Engineer: A tryptophan sits amid aromatic and charged side chains at this site on an ABC transporter related protein from Thermogladius.

The target is: MTDIVFEKATIGYLRTKPLIVDVDLVLKPGLHILLGPNGSGKSALLKTVAGLISPLYGRVLVDGIEPYKERRRKVAAVVGITWQDPYYGFVEPTVRDEVNLILRQLRAQGNMEVADRLVPQQLWDRDPFSLSGGEAKRVSLASVLVADQPVWLLDEPFDNLDLDGVRRVSEIVREGKQRGKNIVVALHNPFYLEVVESDSVLIIDKDRRSLEVFKGGEVDDSVLERYGVLSRRMICR

The starting minibinder is: MDEELYEKGMKFLQKIQKYLEKGERRLPRALRKAYENVERLLAAGLDGKKFDKKFKKAQKEMAKYFSKNPDFE

Backbone model:
């Protein structure tokens, strides 16, 4: 059981231009959806939890430790974080090497079933830069999720996926939640709210630079529009 | 793994992120790729020769870019 704790945490890159101010929040194991307009701080918040950025003020704890102060290998064993643009993150010559990278680093067996569900059989020996956008997205997700960490931080995991890809990712996320993982999924497209059943929805209010917390199921189109997030009725028009 | 090298990598990420947050500038493709490679490897806790190689390339790309853009600090 791995909690994510924000203690008076201010998220951002510049002290003169904070993105999300004074967050006090405990995220227990479960599925948490993170919403906000582009540029509001969704990625910065995830990277802070992964220890790739330090908070500007306060602290963030994952399993009682401040991840930005810990050894990278120790944090990587607890926290998996995906990146948004798959092509820029690839570092290996084949899909097979790319997916196995984290397992070799952690000396872990992981869960290859997750990778097999995301990566079609014909792709494993391909150059990651030869892949279509959807294929590259599946490989990038597999290369993180295969490590089976107790915390998963997914930045726009449904982008570039067809219906089959969305279904497979949502099933993997649901199963991870059922096994007690702490999962945060950042979304800009509210359509995907219907794809996963969340325990909470976190909305970044860009104007107030605050994080608003709702129980899963309590967020409708009017709430989304209040915070500058596209709603289904705006998309379907 | 050399913990000092990880710390340098984290500072490199921070410097690039601060630069991007200050303005509307976009990184050239090579620097962006190098930055993302370093970030990905730090997220995976990767150490050794691969990280050293990617990080040295990223520092070189940063130096090249910023020699042409002297107001980066």

Analyst: The structures are models, so every effect on binding is a prediction rather than a measurement. Changed residues are always the binder's, and their contact partners the target's.

Engineer: Ala44, in helix 2, grazes Ala76, Ile102 and Gln105. Does Ala44Pro strengthen binding over the start?

Analyst: No, predicted binding weakens greatly. Proline grazes the same residues, but binder Asn37's hydrogen bonds rearrange. Proline probably distorts the helix.

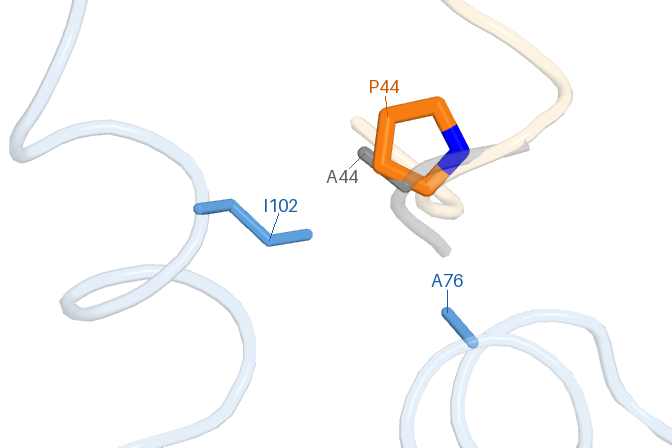
Ala44Pro near target Ala76 and Ile102, with the old side chain gray, the new orange and target residues blue. Only one of the repeated predictions is pictured each time, with dashes for its possible hydrogen bonds; some don't hold up in repeat predictions, and the text doesn't count them.

Engineer: Tyr6 touches Arg72, Leu41 touches Val91, Ala43 touches Leu52, and Lys54 skims Val91. Does Tyr6Trp/Leu41Asp/Ala43Leu/Lys54Phe cost us binding?

Analyst: Yes, the predicted loss is large, and the mutant cannot be placed reliably. A charge against nonpolar Val91 is one suspect, though no change is isolated.

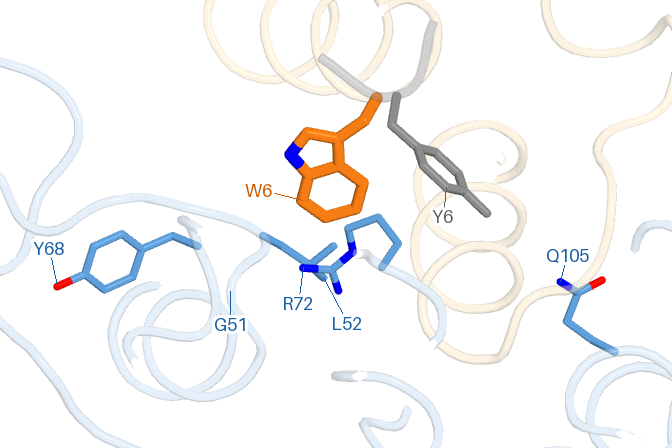
Tyr6Trp, overlaid on the earlier pose, near target Leu52, Tyr68 and Arg72.

Engineer: Gln17 rests on Tyr13, Arg32 pairs with Asp85 and touches Tyr88, Leu42's backbone bonds to Arg72, and Asp47 pairs with Arg73. True or false: Gln17Pro/Arg32Lys/Leu42Glu/Asp47His would favor binding.

Analyst: False; it is predicted to disfavor binding strongly. Both salt bridges disappear, and proline may also disrupt helix 1.

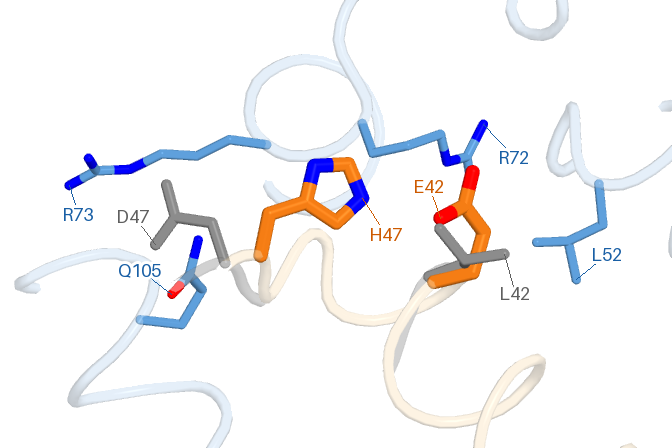
Leu42Glu and Asp47His near target Leu52, Arg72 and Arg73.

Engineer: Met10 and Ala43 touch Leu52, Gln17 touches Tyr13, and Glu21 meets Tyr13, Leu14 and Lys17. Rate Met10Ile/Gln17Glu/Glu21Ile/Ala43Gly.

Analyst: Very harmful, the predictions suggest. Glu17 gains a salt bridge to Lys47, but Gly43 only brushes its neighbors and binder Arg40 loses its bond to Gly89. Glycine may loosen helix 2, though the other changes could contribute.

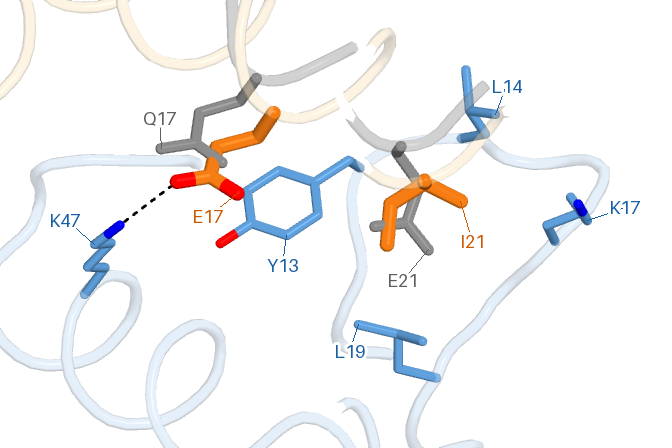
Glu21Ile and Gln17Glu near target Tyr13, Lys17 and Lys47.

Engineer: Leu46, in the loop after helix 2, leans on Gln105. Does Leu46Val bring stronger binding?

Analyst: Yes, stronger binding is predicted, making this the running best. Valine touches Leu101 as well as Gln105, while binder Ala44 reaches Ile102 and binder Asp47 bonds to Gln105. The shorter side chain may let the loop settle closer.

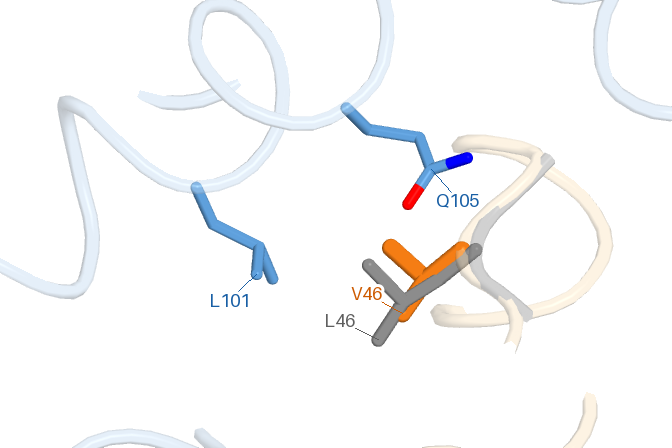
Leu46Val near target Leu101 and Gln105.

Engineer: Glu36, in helix 2, lies against Tyr88. Does Glu36Val cost us anything?

Analyst: No cost; predicted binding roughly holds. Valine keeps Tyr88 and adds that tryptophan, Trp83. The extra nonpolar contact brings no clear gain, so the running best stays.

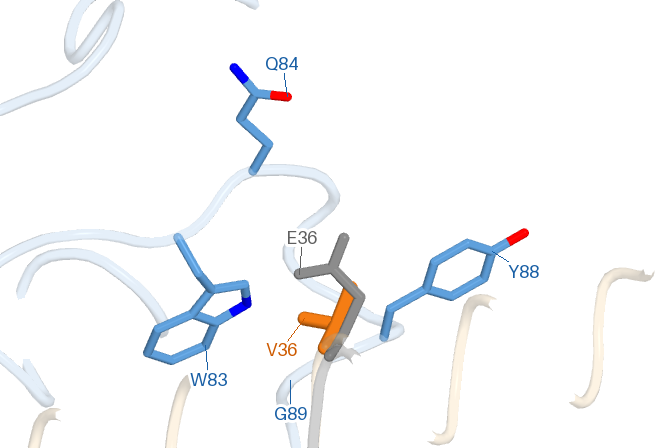
Glu36Val near target Trp83 and Tyr88.

Engineer: Tyr6 and Leu42 contact Arg72, Glu36 touches Tyr88, and Lys50 engages Val91 and Glu92. True or false: Tyr6Asp/Glu36Leu/Leu42Gln/Lys50Arg would favor binding.

Analyst: False; modeled binding is far weaker. Asp6 has no lasting contact, and Arg50 keeps its partners but approaches positive Arg104. Lost packing and repulsion could both matter.

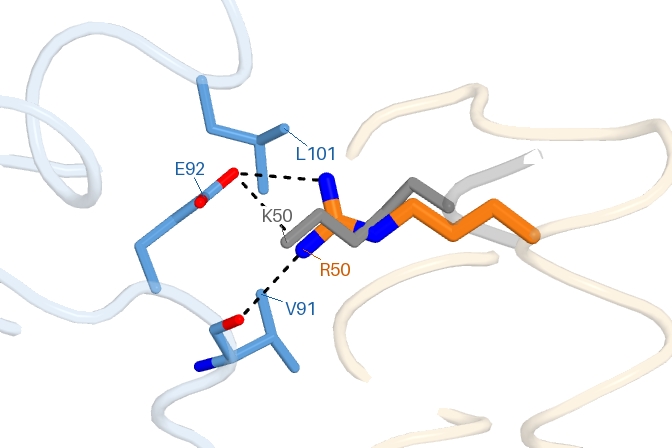
Lys50Arg near target Val91, Glu92 and Leu101.

Engineer: Arg29 skims Tyr88 and Glu36 rests on it. Glu39 pairs with Lys47 and touches Leu52, while Asp47 engages Arg73 and Gln105. Rate Arg29Phe/Glu36Asp/Glu39Thr/Asp47Phe.

Analyst: Harmful, by prediction. The binder shifts, with Thr39 hardly reaching Leu52 and Phe47 lying on Arg72. Losing the salt bridges is a plausible cause.

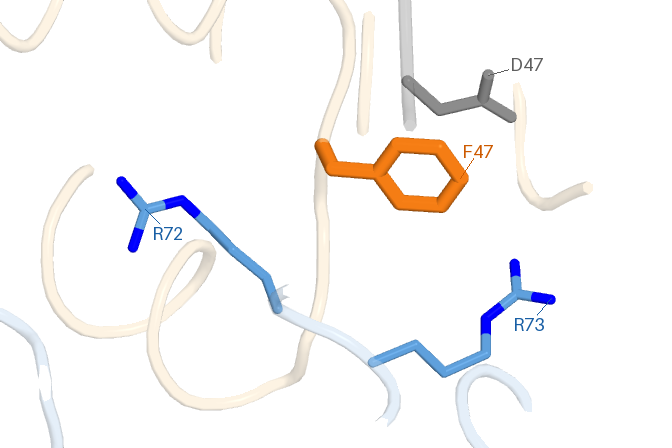
Asp47Phe near target Arg72 and Arg73, with the old binder overlaid on the new pose.

Engineer: Phe72, in the binder's tail, makes no lasting contact. Does Phe72Asp strengthen binding?

Analyst: No; predicted binding about matches the running best, which stays. Aspartate also finds no partner, probably explaining the indifference.

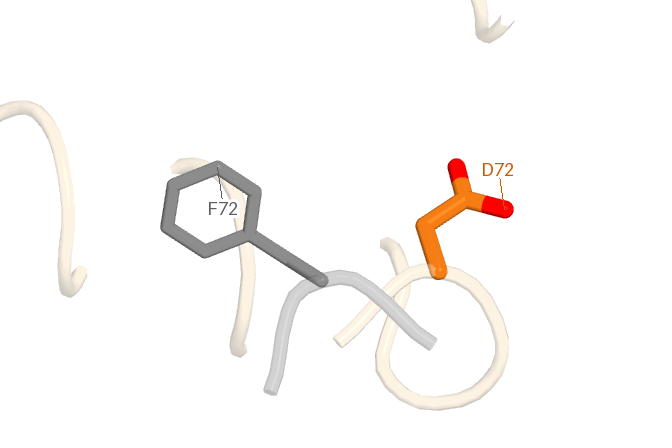
Phe72Asp, with no target residue close enough to draw.

Engineer: Pro28 and Glu73 lack stable contacts, Glu36 touches Tyr88, and Asn37 touches Val91. Does Pro28Ala/Glu36Val/Asn37Gln/Glu73Asn cost us binding?

Analyst: No, it gains predicted binding and becomes the running best. Val36 touches Trp83 and Tyr88, while Gln37 meets Gly89 and Val91 and hydrogen-bonds to Phe90's backbone. Ala28 and Asn73 remain unengaged. The pose shifts, so binder Leu5 and Lys8 gain contacts as binder Tyr6, Met10 and Gln17 lose theirs. Glutamine's reach or alanine's preference for helices may help, but only Glu36Val has been seen alone, and it was neutral.

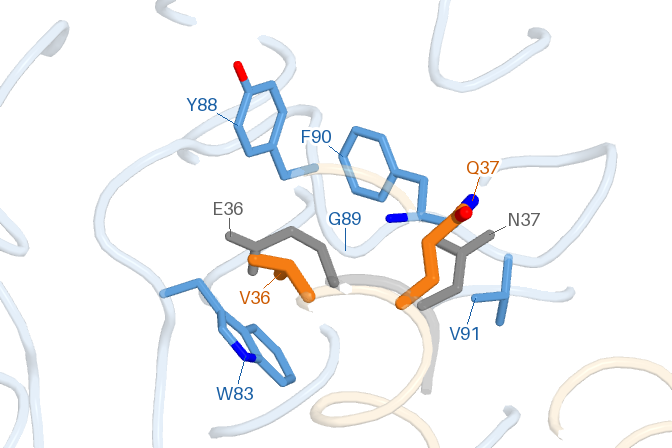
Asn37Gln and Glu36Val near target Trp83, Tyr88, Phe90 and Val91.

Engineer: Glu39, in helix 2, lies against Lys47 and Leu52, forming a salt bridge with the lysine. True or false: Glu39Lys would favor binding.

Analyst: False; predicted binding falls sharply, and no trustworthy pose emerges. Reversing the charge probably turns attraction to Lys47 into repulsion.

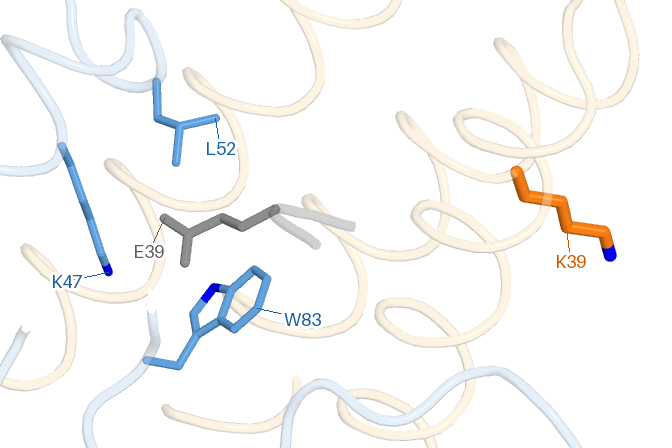
Glu39Lys, overlaid on the earlier pose, near target Lys47, Leu52 and Trp83.

Engineer: Ile16 has no regular partner, Lys33 touches Tyr88 and Phe129, Asp47 now engages Arg71 and Arg72, and Ala63 touches Tyr13 and Leu14. Rate Ile16Val/Lys33Ile/Asp47Glu/Ala63Ile.

Analyst: It is expected to be very harmful. The binder moves, Ile33 misses Phe129, Glu47 lacks the Arg71 salt bridge, and Ile63 disengages. Any of these losses might be responsible.

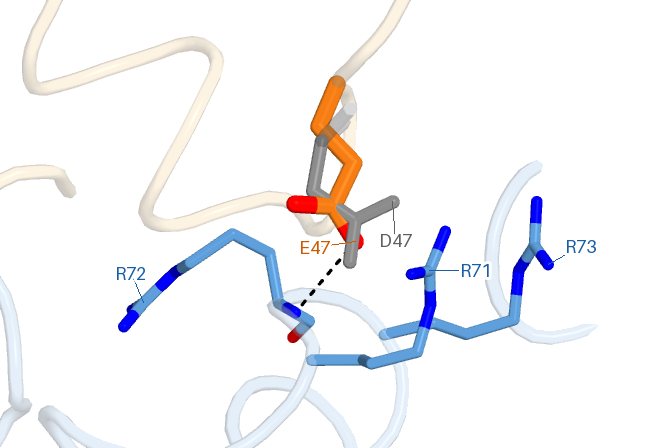
Asp47Glu near target Arg71, Arg72 and Arg73.

Engineer: Back to Glu39, with its Lys47 salt bridge and Leu52 contact. Does Glu39Met bring stronger binding?

Analyst: No, computed binding weakens greatly. Methionine still lies against both residues but cannot form the bridge. Together with the lysine mutant, this suggests that the negative charge matters and packing alone is insufficient.

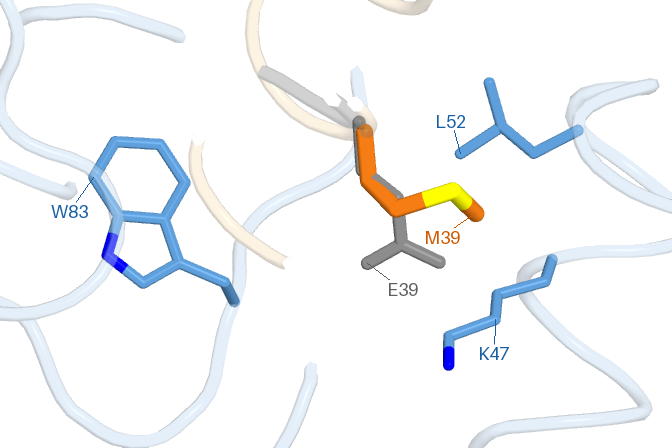
Glu39Met near target Lys47, Leu52 and Trp83.

Engineer: Gln59, in helix 3, touches Tyr13 and hydrogen-bonds to Leu52's backbone. Does Gln59Leu cost us anything?

Analyst: Yes, much predicted binding is lost. Leucine holds no contact, and the pose shifts. Glutamine's amide, which leucine lacks, probably helps anchor this helix.

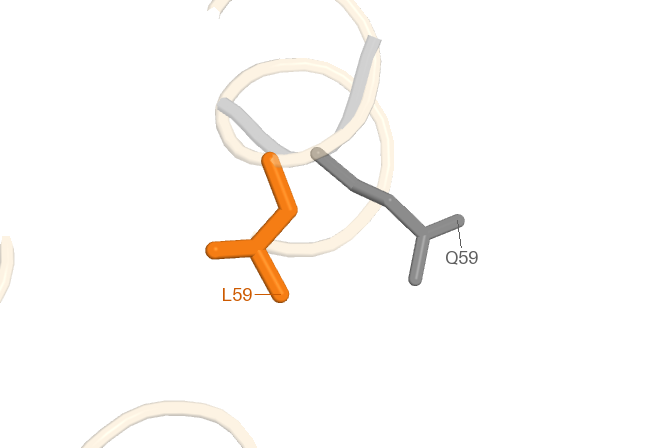
Gln59Leu, with the old binder overlaid on the new pose and no target residue close enough to draw.

Engineer: Loop residue Asp47 pairs with Arg71, rests on Arg72 and bonds to its backbone. True or false: Asp47Glu alone would favor binding.

Analyst: False; it is predicted to disfavor binding heavily. Glutamate merely brushes Arg73 and Gln105, and binder Leu5 and Lys8 lose contacts. The charge is unchanged, so the extra length probably spoils the fit.

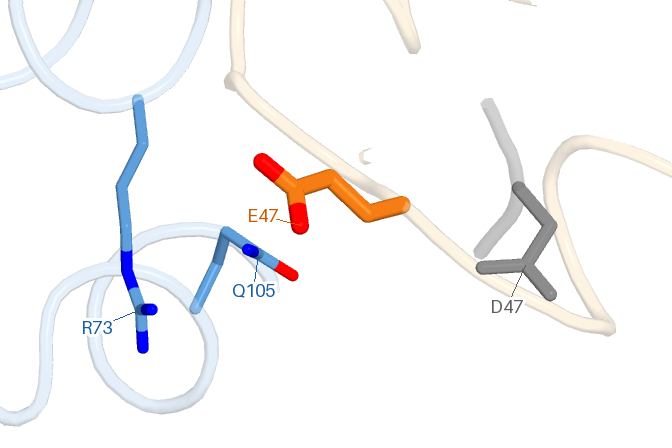
Asp47Glu near target Arg73 and Gln105, with the old binder overlaid on the new pose.

Engineer: Leu5 touches Leu101 and Gln105, Arg29 touches Tyr88, Asp47 holds Arg71 and Arg72, and Phe55 skims Leu52 and Arg72. Rate Leu5Ile/Arg29Pro/Asp47Thr/Phe55Tyr.

Analyst: Harmful, going by the predictions. The binder shifts, Ile5 and Tyr55 disengage, Pro29 only grazes Tyr88, and Thr47 bonds to Arg73. The missing salt bridge and a proline in helix 2 may both contribute.

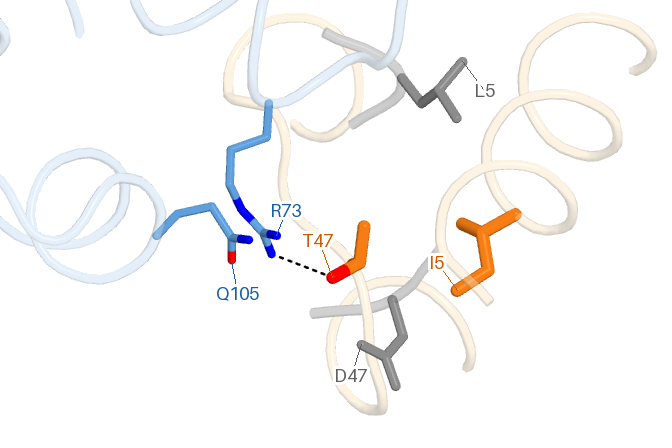
Asp47Thr and Leu5Ile near target Arg73 and Gln105, with the old binder overlaid on the new pose.

Engineer: Which design is best overall?

Analyst: The one carrying Leu46Val plus Pro28Ala/Glu36Val/Asn37Gln/Glu73Asn. Its interface is confidently modeled, and its predicted binding is far better than the start's.

Its sequence is: MDEELYEKGMKFLQKIQKYLEKGERRLARALRKAYVQVERLLAAGVDGKKFDKKFKKAQKEMAKYFSKNPDFN

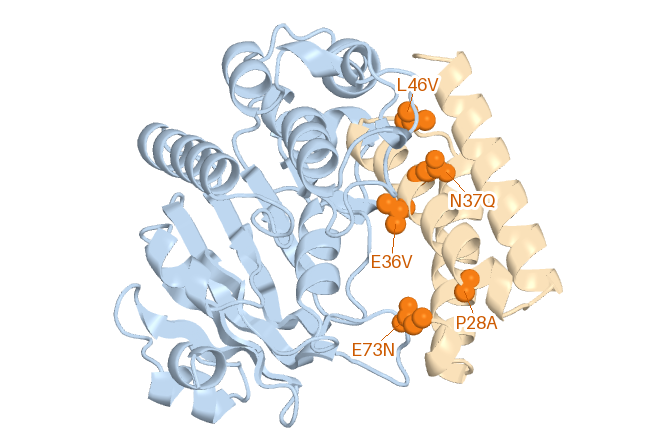
The final complex, with the target pale blue, the binder pale orange and changed side chains as orange spheres.

Engineer: What does this target want from a binder?

Analyst: The predictions favor precisely placed polar groups. Single changes make the clearest case for binder Glu39 against target Lys47, the short Asp47 against target Arg71 and Arg72, and Gln59's amide against target Leu52's backbone. They also favor compact valine at binder position 46.

Along helix 2, the favored model sets nonpolar Val36 on target Trp83 and Tyr88, and Gln37 on target Phe90's backbone. Binder Arg40 engages target Trp83, Glu98 and Ser143, though no mutant tests it. Binder Leu5, Phe12, Leu41 and Ala63 add nonpolar packing.

The predictions argue against removing the charge at binder position 39, lengthening 47, making 59 nonpolar or putting proline at 44. Other new prolines or glycine in the helices look risky too, although that evidence comes only from combined changes.